# Antibody Fv variants against UPF0225 protein EBB59_09600

The target is UPF0225 protein EBB59_09600 from Gammaproteobacteria: MKAETCPCDRARAYADCCGRLHAGAPAADAEALMRSRYSAYVLGAEDYLRASWHPSTRPQGPLLEALTRLKWLRLKVLAHRRCDDDHAEVEFVARYLDNGRHRQLRENSRFRREAGRWYYVDGDIG

The starting Fv, numbered sequentially along each chain: VH: QVQLVQSGAEVKKPGSSVKVSCKASGGTFSDSEIHWVRQAPGQGLEWMGGIAPRYGTTDYNQRFKGRVTITADESTSTAYMELSSLRSEDTAVYYCARIILDFWEFTMSTYWGQGTLVTVSS VL: DIVMTQTPLSLSVTPGQPASISCRSSQSLVTDLISPILHWYLQKPGQSPQLLIYFVSNRASGVPDRFSGSGSGTDFTLKISRVEAEDVGVYYCMQDFLDTATFGQGTKLEIK

Computed backbone of the complex, before any changes:
């Protein structure tokens, strides 16, 4: 339990970055939420993933079951598009190792703001 | 600068084995993937398998039914592919290919050896 | 195994004209966790293959911007906006999804 860099951005301390959001602070925008969800996948914070998922699209059952073997390497945000005050899209690429093989997740994720908080809705994996 | 140099051409009898080497220079050998790809005369490319040297993990094309063994020696920056129980259909040029990913720039580079002709004839 | 099917298998193009090569996989190369690991290679006459496009749409270093890649799911395309004499050779798509990799059968590009 050392003070570590944030999984989403190696230039920032976790406590001053995604750690604030994991502790309950609202994300300032969809990009901040997307980054916090990536960090939650890295850290195994399933309750946070579920709470930040829009109820209309939230999966049933365990969210992290098959992911514990993955070694997440790096996140890069490619674009952040504000559709209006309450809808946004964030496109990102994340690279990881699965059994020593380099893999990639690229997604254009959709977000909605309700009652002052951003939620992940769904995305297109491309 | 990254270079891959393969061992020389070989002539083999059916039923024997061949071991092709692939020496890498430049870059960090252990952080790359090494793949083996063959090309029979007049034919396309066929993936045989690969190794991630840092982790020692290997994957193989099941069409070879366990006849392929891929290894790496980090101390010499050399990968090896051994194909056993050779058949005339195994006559091909065998290539090694090295995949290097730059995590900071999110770029990928692939480097290929010059190829090694293996001829299987009686 | 995932089968990669290229069309056309042979292409004859007048210099300066566009070319397009299709690559279709026998199953989707996308899961909830994995984006397509699909690459395009060119093998010029008498040479080892060389990388053109990686991860569907990224040009490798030194590859001219007349080359572009696109696609998702099962359908992928390599485009050359203006074919030049140096572009002759055999083009291969390759998937590296899950635990195995496979190449398409190749597309031979010739100058008319």
């Amino acid at each position: 339990m050392k003070a570590e860099t944030c999984p989403c951005d190696r230039a920032r301390a976790y406590a001053d970055c995604c750690g604030r959001l994991h502790a309950g602070a609202p994300a300032a925008d969809a990009e901040a939420l997307m980054r916090s969800r990536y960090s939650a996948y890295v850290l195994g914070a399933e309750d946070y993933l579920r709470a930040s998922w829009h109820p209309s699209t939230r999966p049933q059952g365990p969210l992290l079951e098959a992911l514990t073997r993955l070694k997440w390497l790096r996140l890069k945000v490619l674009a952040h598009r504000r559709c209006d005050d309450d809808h946004a899209e964030v496109e990102f690429v994340a690279r990881y190792l699965d059994n020593g093989r380099h893999r990639q997740l690229r997604e254009n994720s959709r977000f909605r703001r309700e009652a002052g908080r951003w939620y992940y809705v769904d995305g297109d994996i491309g | 600068q990254v270079q891959l140099v393969q061992s020389g051409a070989e002539v083999k009898k059916p039923g024997s084995s061949v071991k092709v080497s692939c020496k890498a220079s430049g870059g960090t050998f252990s952080d790359s993937e090494i793949h083996w790809v063959r090309q029979a005369p007049g034919q396309g490319l066929e993936w045989m398998g690969g190794i991630a040297p840092r982790y020692g993990t290997t994957d193989y094309n099941q069409r070879f039914k366990g006849r392929v063994t891929i290894t790496a020696d980090e101390s010499t920056s050399t990968a090896y592919m051994e194909l056993s129980s050779l058949r005339s259909e195994d006559t091909a040029v065998y290539y090694c290919a090295r995949i290097i990913l730059d995590f900071w720039e999110f770029t990928m580079s692939t480097y290929w050896g010059q190829g090694t002709l293996v001829t299987v004839s009686s | 195994d995932i089968v990669m099917t290229q069309t056309p298998l042979s292409l004859s193009v007048t210099p300066g004209q566009p070319a397009s090569i299709s690559c279709r996989s026998s199953q989707s190369l996308v899961t909830d966790l994995i984006s397509p690991i699909l690459h395009w290679y060119l093998q010029k006459p008498g040479q080892s293959p060389q990388l053109l496009i990686y991860f569907v749409s990224n040009r490798a270093s030194g590859v001219p911007d007349r080359f572009s890649g696109s696609g998702s799911g099962t359908d992928f395309t390599l485009k050359i906006s203006r074919v030049e004499a140096e572009d002759v050779g055999v083009y291969y798509c390759m998937q590296d999804f899950l635990d195995t990799a496979t190449f398409g059968q190749g597309t031979k590009l010739e100058i008319k």

All structures and binding effects here come from computation, not measurement.

## Round 1: light-chain Ser35Val and Asp96Glu

Light-chain Ser35 hydrogen-bonds to the target backbone at Gln104 and Arg106, while light-chain Asp96 forms salt bridges with target Arg101 and Arg103. In which direction do Ser35Val and Asp96Glu push predicted binding?

Downward, so the starting design remains the running best. The variant cannot be placed reliably on the target. Losing the serine hydroxyl or lengthening the acid could be responsible.

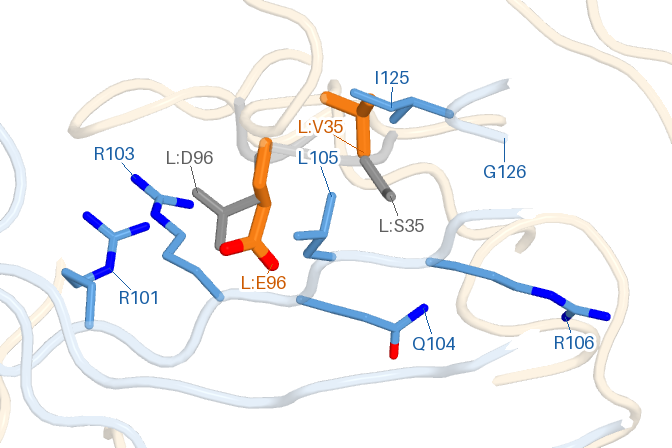
Light-chain Ser35Val and Asp96Glu overlaid on the earlier pose, with old side chains gray, new ones orange and target residues, including Arg101, Arg103 and Gln104, blue. The close-ups each come from a single predicted structure, whose polar contacts are dashed; a bond that most other predictions lack is treated as absent in the text.

## Round 2: heavy-chain Phe106Pro

Heavy-chain Phe106 lies across target strand residues Arg74, Lys76, Val93 and Arg95, and its backbone hydrogen-bonds to Arg95. Which way is Phe106Pro predicted to shift affinity?

Downward; affinity likely drops. No dependable pose emerges, but proline probably covers less of this surface and constrains the loop.

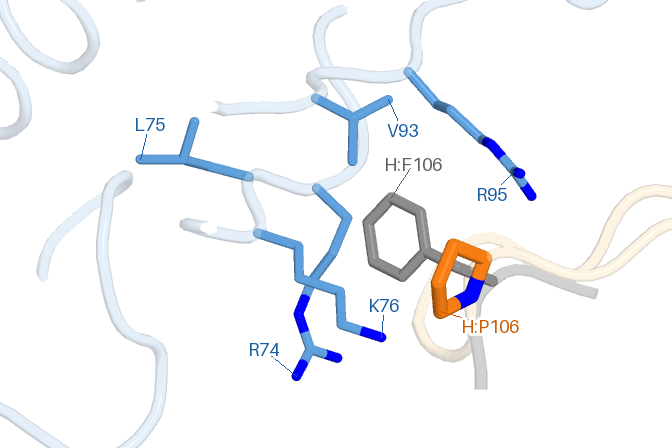
Heavy-chain Phe106Pro overlaid on the earlier pose, near target Arg74, Lys76, Val93 and Arg95.

## Round 3: light-chain Leu98Gly

Light-chain Leu98 hydrogen-bonds through its backbone to target Arg103. Is it true that Leu98Gly would leave binding unaffected?

No, binding is predicted to drop, and the bound arrangement is uncertain. Glycine can make the same backbone bond, so its extra flexibility may be the problem.

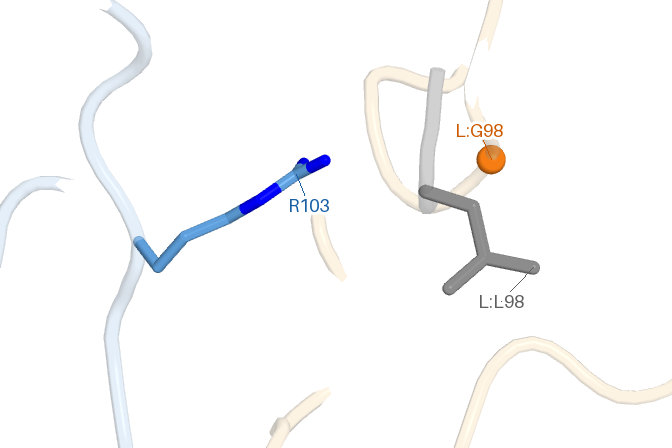
Light-chain Leu98Gly beside target Arg103.

## Round 4: heavy-chain Trp104Asp

Heavy-chain Trp104 rests against target Arg10 and Arg74. If we introduce Trp104Asp, should we expect the binder to improve?

No, expect no meaningful change, so tryptophan stays. The aspartate forms a salt bridge with target Arg74, which may offset the lost packing.

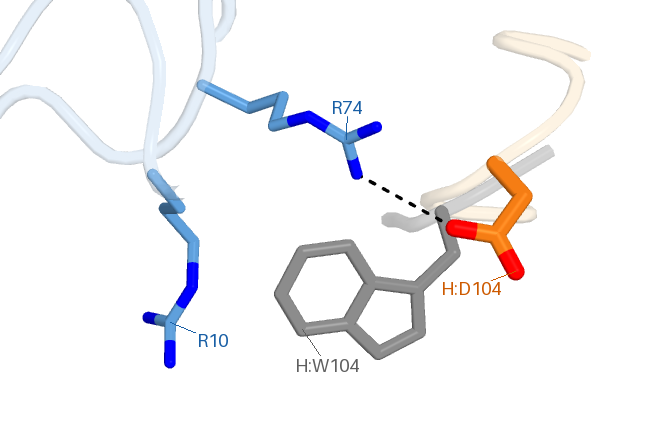
Heavy-chain Trp104Asp with target Arg10 and Arg74.

## Round 5: heavy-chain Phe103Asp

Heavy-chain Phe103 leans on target Leu73. Is the Phe103Asp variant predicted to bind more tightly than the running best?

Yes, more tightly, and it becomes the running best. The aspartate's backbone hydrogen-bonds to target Arg74. Heavy-chain Leu101 gains packing against target Arg95, and light-chain Leu33 against target Tyr96. An acid plausibly suits these arginine-rich surroundings better than a hydrophobic ring.

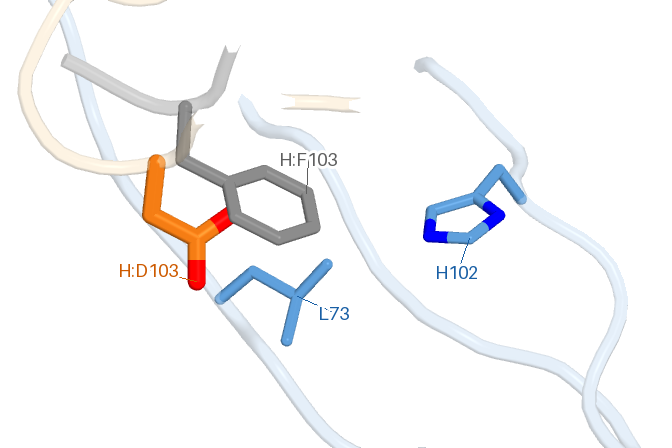
Heavy-chain Phe103Asp with target Leu73 and His102.

## Round 6: heavy-chain Phe106Glu and light-chain Asp99Glu

Heavy-chain Phe106 covers the target strands around Val93, while light-chain Asp99 only grazes target Arg101 and Arg103. In which direction do Phe106Glu and Asp99Glu push computed binding?

Downward, and neither is kept. The pose shifts, leaving heavy-chain Glu106 skimming target Gln104 and Arg106, while the backbone of light-chain Glu99 bonds to target Arg101. Lost aromatic packing is a likely cause, though either mutation could contribute.

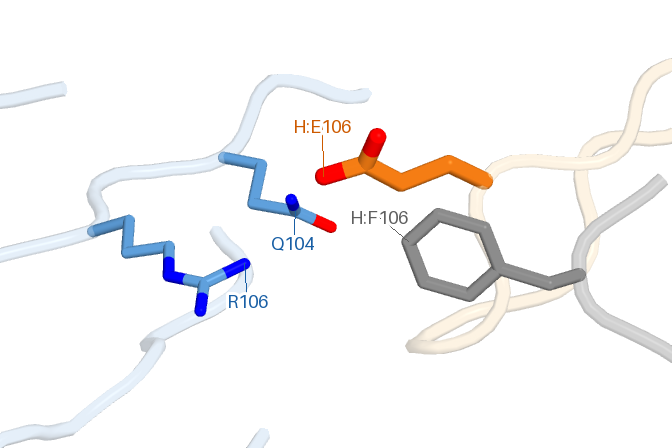
Heavy-chain Phe106Glu near target Gln104 and Arg106, with the old binder overlaid on the new pose.

## Round 7: heavy-chain Tyr55Glu

Heavy-chain Tyr55 sits against target Leu97 and Gly100. Which way is Tyr55Glu predicted to move affinity?

Neither way; affinity is likely unchanged, and tyrosine stays. Glutamate still meets target Gly100 but loses Leu97, suggesting that the latter contact adds little.

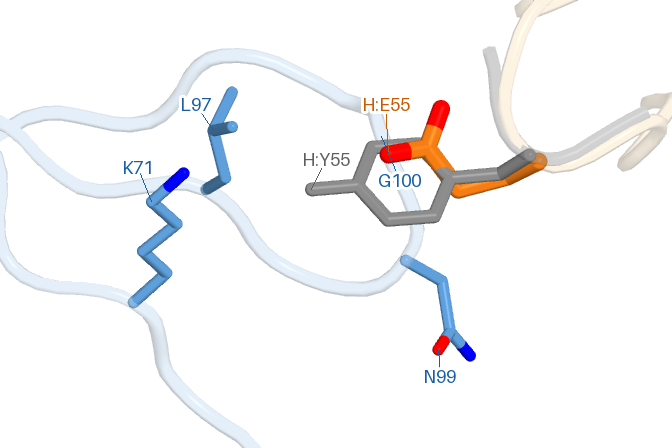
Heavy-chain Tyr55Glu with target Lys71, Leu97, Asn99 and Gly100.

## Round 8: heavy-chain Phe106Trp

Heavy-chain Phe106 contacts target Arg74, Lys76, Val93 and Arg95. Is it true that Phe106Trp would leave predicted binding unaffected?

Yes, essentially unaffected, and phenylalanine is retained. Tryptophan covers the same residues without the backbone bond to target Arg95, so aromatic packing seems to matter more than that bond.

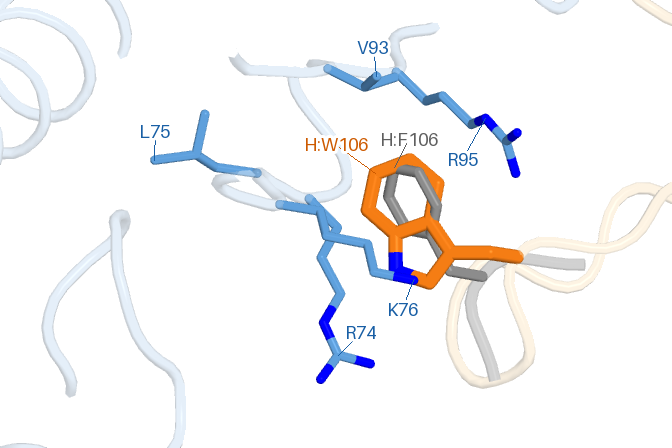
Heavy-chain Phe106Trp with target Arg74, Lys76, Val93 and Arg95.

## Round 9: heavy-chain Phe106Val and light-chain Val30Ala

Heavy-chain Phe106 spans the target patch between Arg74 and Arg95, and light-chain Val30 touches target Ile125. If we introduce Phe106Val and Val30Ala, should we expect improvement?

No, expect a steep decline, so both are dropped. There is no trustworthy pose to inspect. Both side chains shrink and probably give up packing, but their shares of the loss cannot be separated.

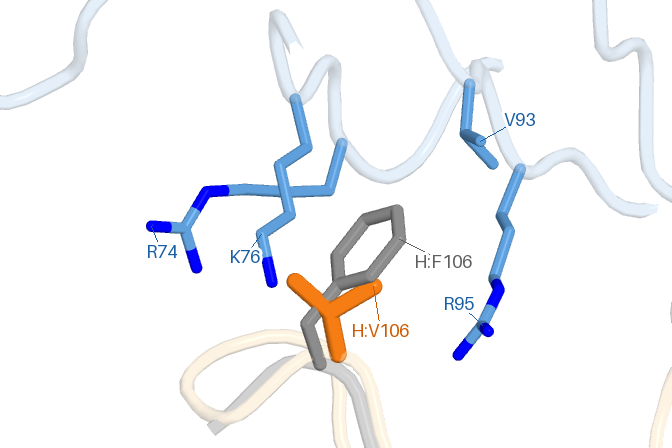
Heavy-chain Phe106Val overlaid on the earlier pose, near target Arg74, Lys76, Val93 and Arg95.

## Round 10: heavy-chain Leu101Tyr and light-chain Phe97Asp

Heavy-chain Leu101 nestles against target Arg95 and His102, while light-chain Phe97 just brushes target Arg103. Does the variant with Leu101Tyr and Phe97Asp bind more tightly than the running best?

Yes, it is predicted to, and both mutations carry forward. The tyrosine keeps the contact with target His102, and the aspartate remains at the fringe of target Arg103. Heavy-chain Asp103, Trp104 and Phe106 gain packing against target Leu73, Arg74 and Ala94, respectively. Tyrosine may settle the loop, or the acid may complement nearby positive charge; neither can take sole credit.

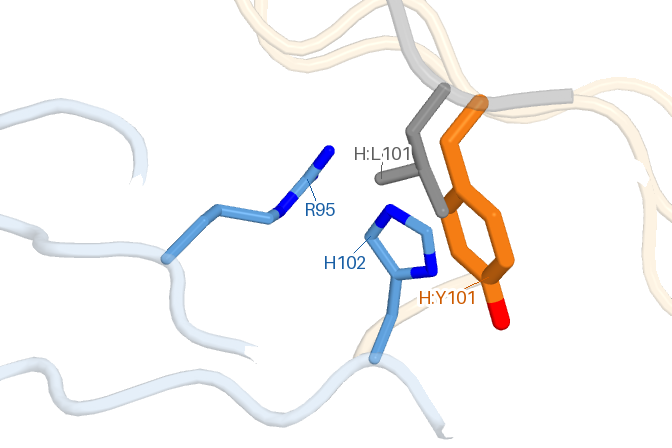
Heavy-chain Leu101Tyr with target Arg95 and His102.

## Round 11: light-chain Leu98Lys

Light-chain Leu98 holds target Arg103 through a backbone hydrogen bond. In which direction does Leu98Lys push modelled binding?

Nowhere; it stays about level, and leucine remains. Lysine loses the bond and hardly reaches target Arg103. Given the glycine result, this position may need a side chain mainly to preserve the loop's shape.

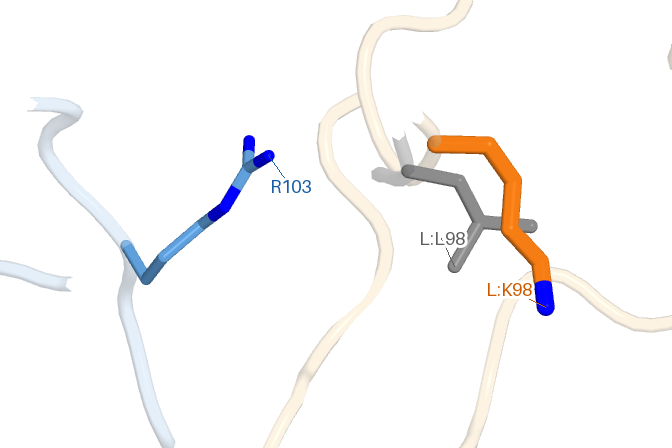
Light-chain Leu98Lys beside target Arg103.

## Round 12: light-chain Ile34Val

Light-chain Ile34 makes only glancing contact with target Tyr96, Gln104, Leu105 and Ile125. What shift in affinity would you predict for Ile34Val?

Essentially none is predicted, so isoleucine stays. Valine makes the same faint contacts, suggesting that the removed carbon does little. Heavy-chain Glu33 loses a hydrogen bond to target His102 at no evident cost.

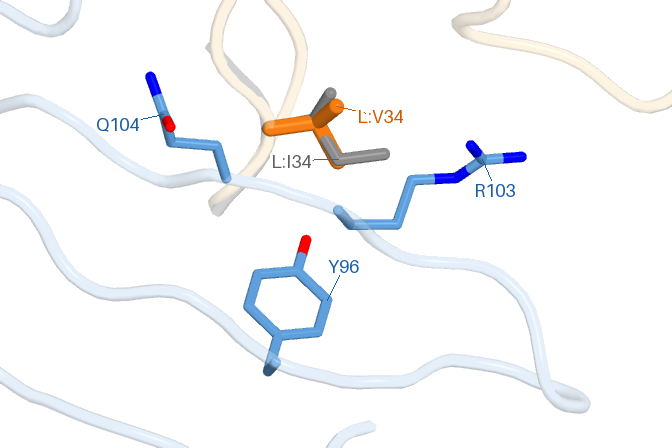
Light-chain Ile34Val with target Tyr96, Arg103 and Gln104.

## Round 13: heavy-chain Phe106Asn and light-chain Leu33Phe

Heavy-chain Phe106 now covers target Arg74, Lys76, Val93, Ala94 and Arg95. Light-chain Leu33 touches target Leu67 and bonds through its backbone to target Tyr96. Is it true that Phe106Asn with Leu33Phe would leave binding unaffected?

No, predicted binding falls sharply, and the pair is discarded. Light-chain Phe33 preserves the leucine's contacts, whereas heavy-chain Asn106 engages only target Arg95, through packing and hydrogen bonds. This points to lost ring coverage, although the round isolates neither mutation.

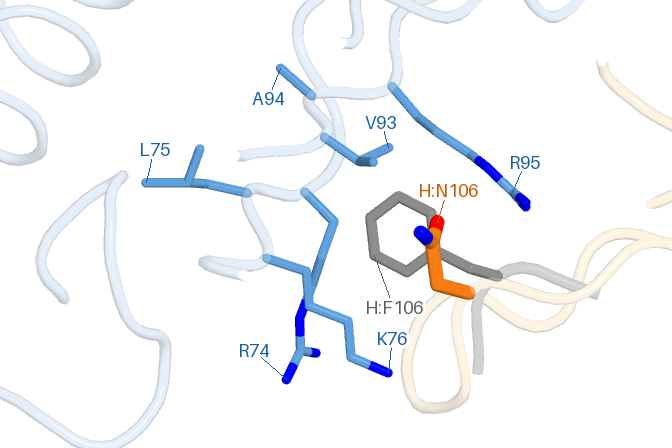
Heavy-chain Phe106Asn with target Arg74, Lys76, Val93, Ala94 and Arg95.

## Round 14: heavy-chain Tyr101Lys

Heavy-chain Tyr101 lies against target His102. If we introduce Tyr101Lys, should we expect a better binder?

No, expect a large decline, so tyrosine stays. Lysine still touches target His102 and bonds to its backbone, but heavy-chain Glu33 loses its hydrogen bonds to that residue. A positive charge near target Arg95 is probably also unfavorable.

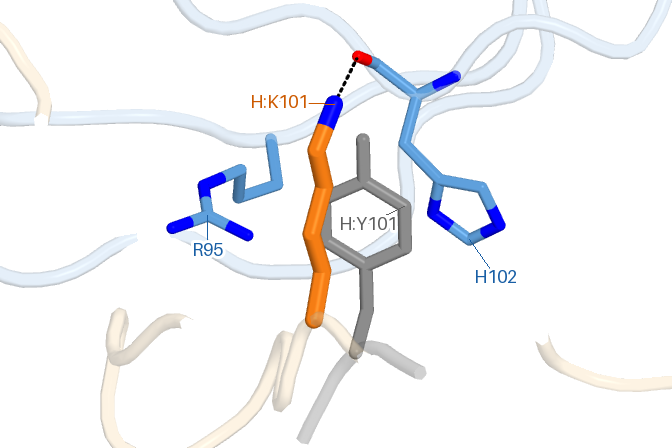
Heavy-chain Tyr101Lys with target Arg95 and His102.

## Round 15: light-chain Pro36Asn

Light-chain Pro36 scarcely meets target Gly126. Is the Pro36Asn variant predicted to bind more tightly than the running best?

No, about as tightly, and proline is kept. Asparagine makes equally marginal contact, which may explain the tolerance.

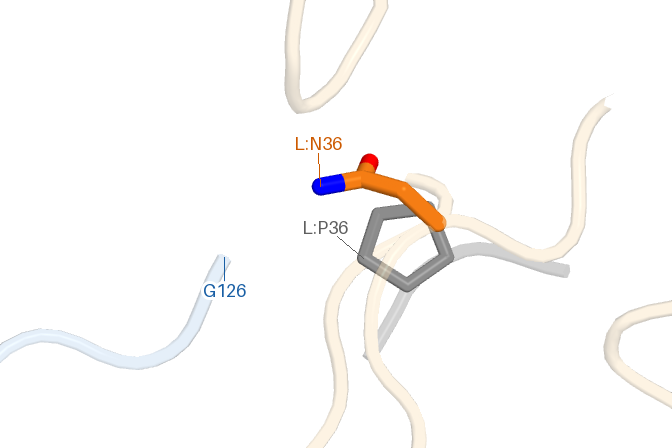
Light-chain Pro36Asn beside target Gly126.

## Round 16: light-chain Ile37Gln

Light-chain Ile37 presses against target Arg103. In which direction does Ile37Gln push predicted binding?

Upward, making this the running best. Glutamine keeps that packing and adds a hydrogen bond to the backbone of target His102. Satisfying this backbone group may outweigh losses elsewhere, including the salt bridge between light-chain Asp96 and target Arg101.

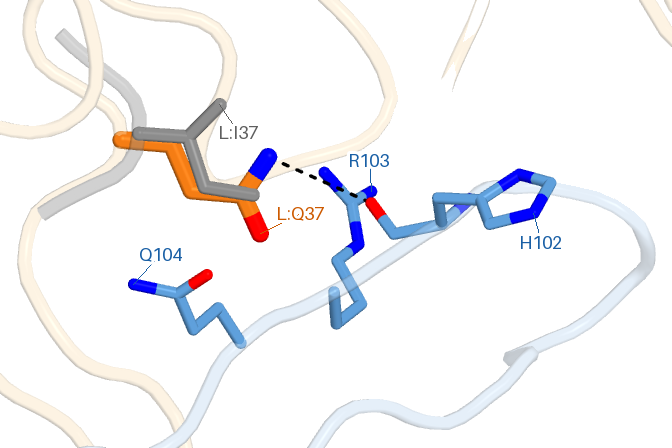
Light-chain Ile37Gln with target His102, Arg103 and Gln104.

## Heavy-chain Leu101Tyr and Phe103Asp with light-chain Ile37Gln and Phe97Asp

Which design ranks highest overall?

The one carrying these four mutations. Its predicted binding is far better than the starting design's, and its interface is modelled with moderate confidence.

Its sequence: VH: QVQLVQSGAEVKKPGSSVKVSCKASGGTFSDSEIHWVRQAPGQGLEWMGGIAPRYGTTDYNQRFKGRVTITADESTSTAYMELSSLRSEDTAVYYCARIIYDDWEFTMSTYWGQGTLVTVSS VL: DIVMTQTPLSLSVTPGQPASISCRSSQSLVTDLISPQLHWYLQKPGQSPQLLIYFVSNRASGVPDRFSGSGSGTDFTLKISRVEAEDVGVYYCMQDDLDTATFGQGTKLEIK

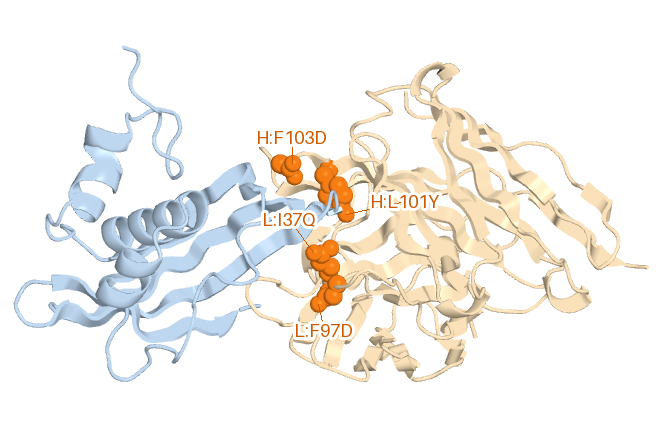
The final complex, with the target pale blue, the binder pale orange and side chains that differ from the start as orange spheres.

What does this target want from a binder?

The predictions favor a large aromatic ring at heavy-chain 106, spread over target Arg74, Lys76, Val93 and Arg95. Phenylalanine and tryptophan both serve, while every variant without such a ring fares worse, though most also carry a second mutation.

They also favor partners for the target's arginines and exposed backbone. In the final model, heavy-chain Asp103 pairs with target Arg95, and heavy-chain Glu33 and Asp59, neither of them varied, pair with target Arg101. Target His102 suits an uncharged packing residue such as tyrosine at heavy-chain 101 and a hydrogen-bonding glutamine at light-chain 37. Support for that tyrosine over leucine is shared with light-chain Asp97, and the case for keeping light-chain Ser35 and Asp96 likewise rests on a paired change.

Heavy-chain 55 and 104 and light-chain 34 and 36 tolerate the substitutions tried. The predictions argue against removing the aromatic ring at heavy-chain 106, placing lysine at heavy-chain 101 or putting glycine at light-chain 98.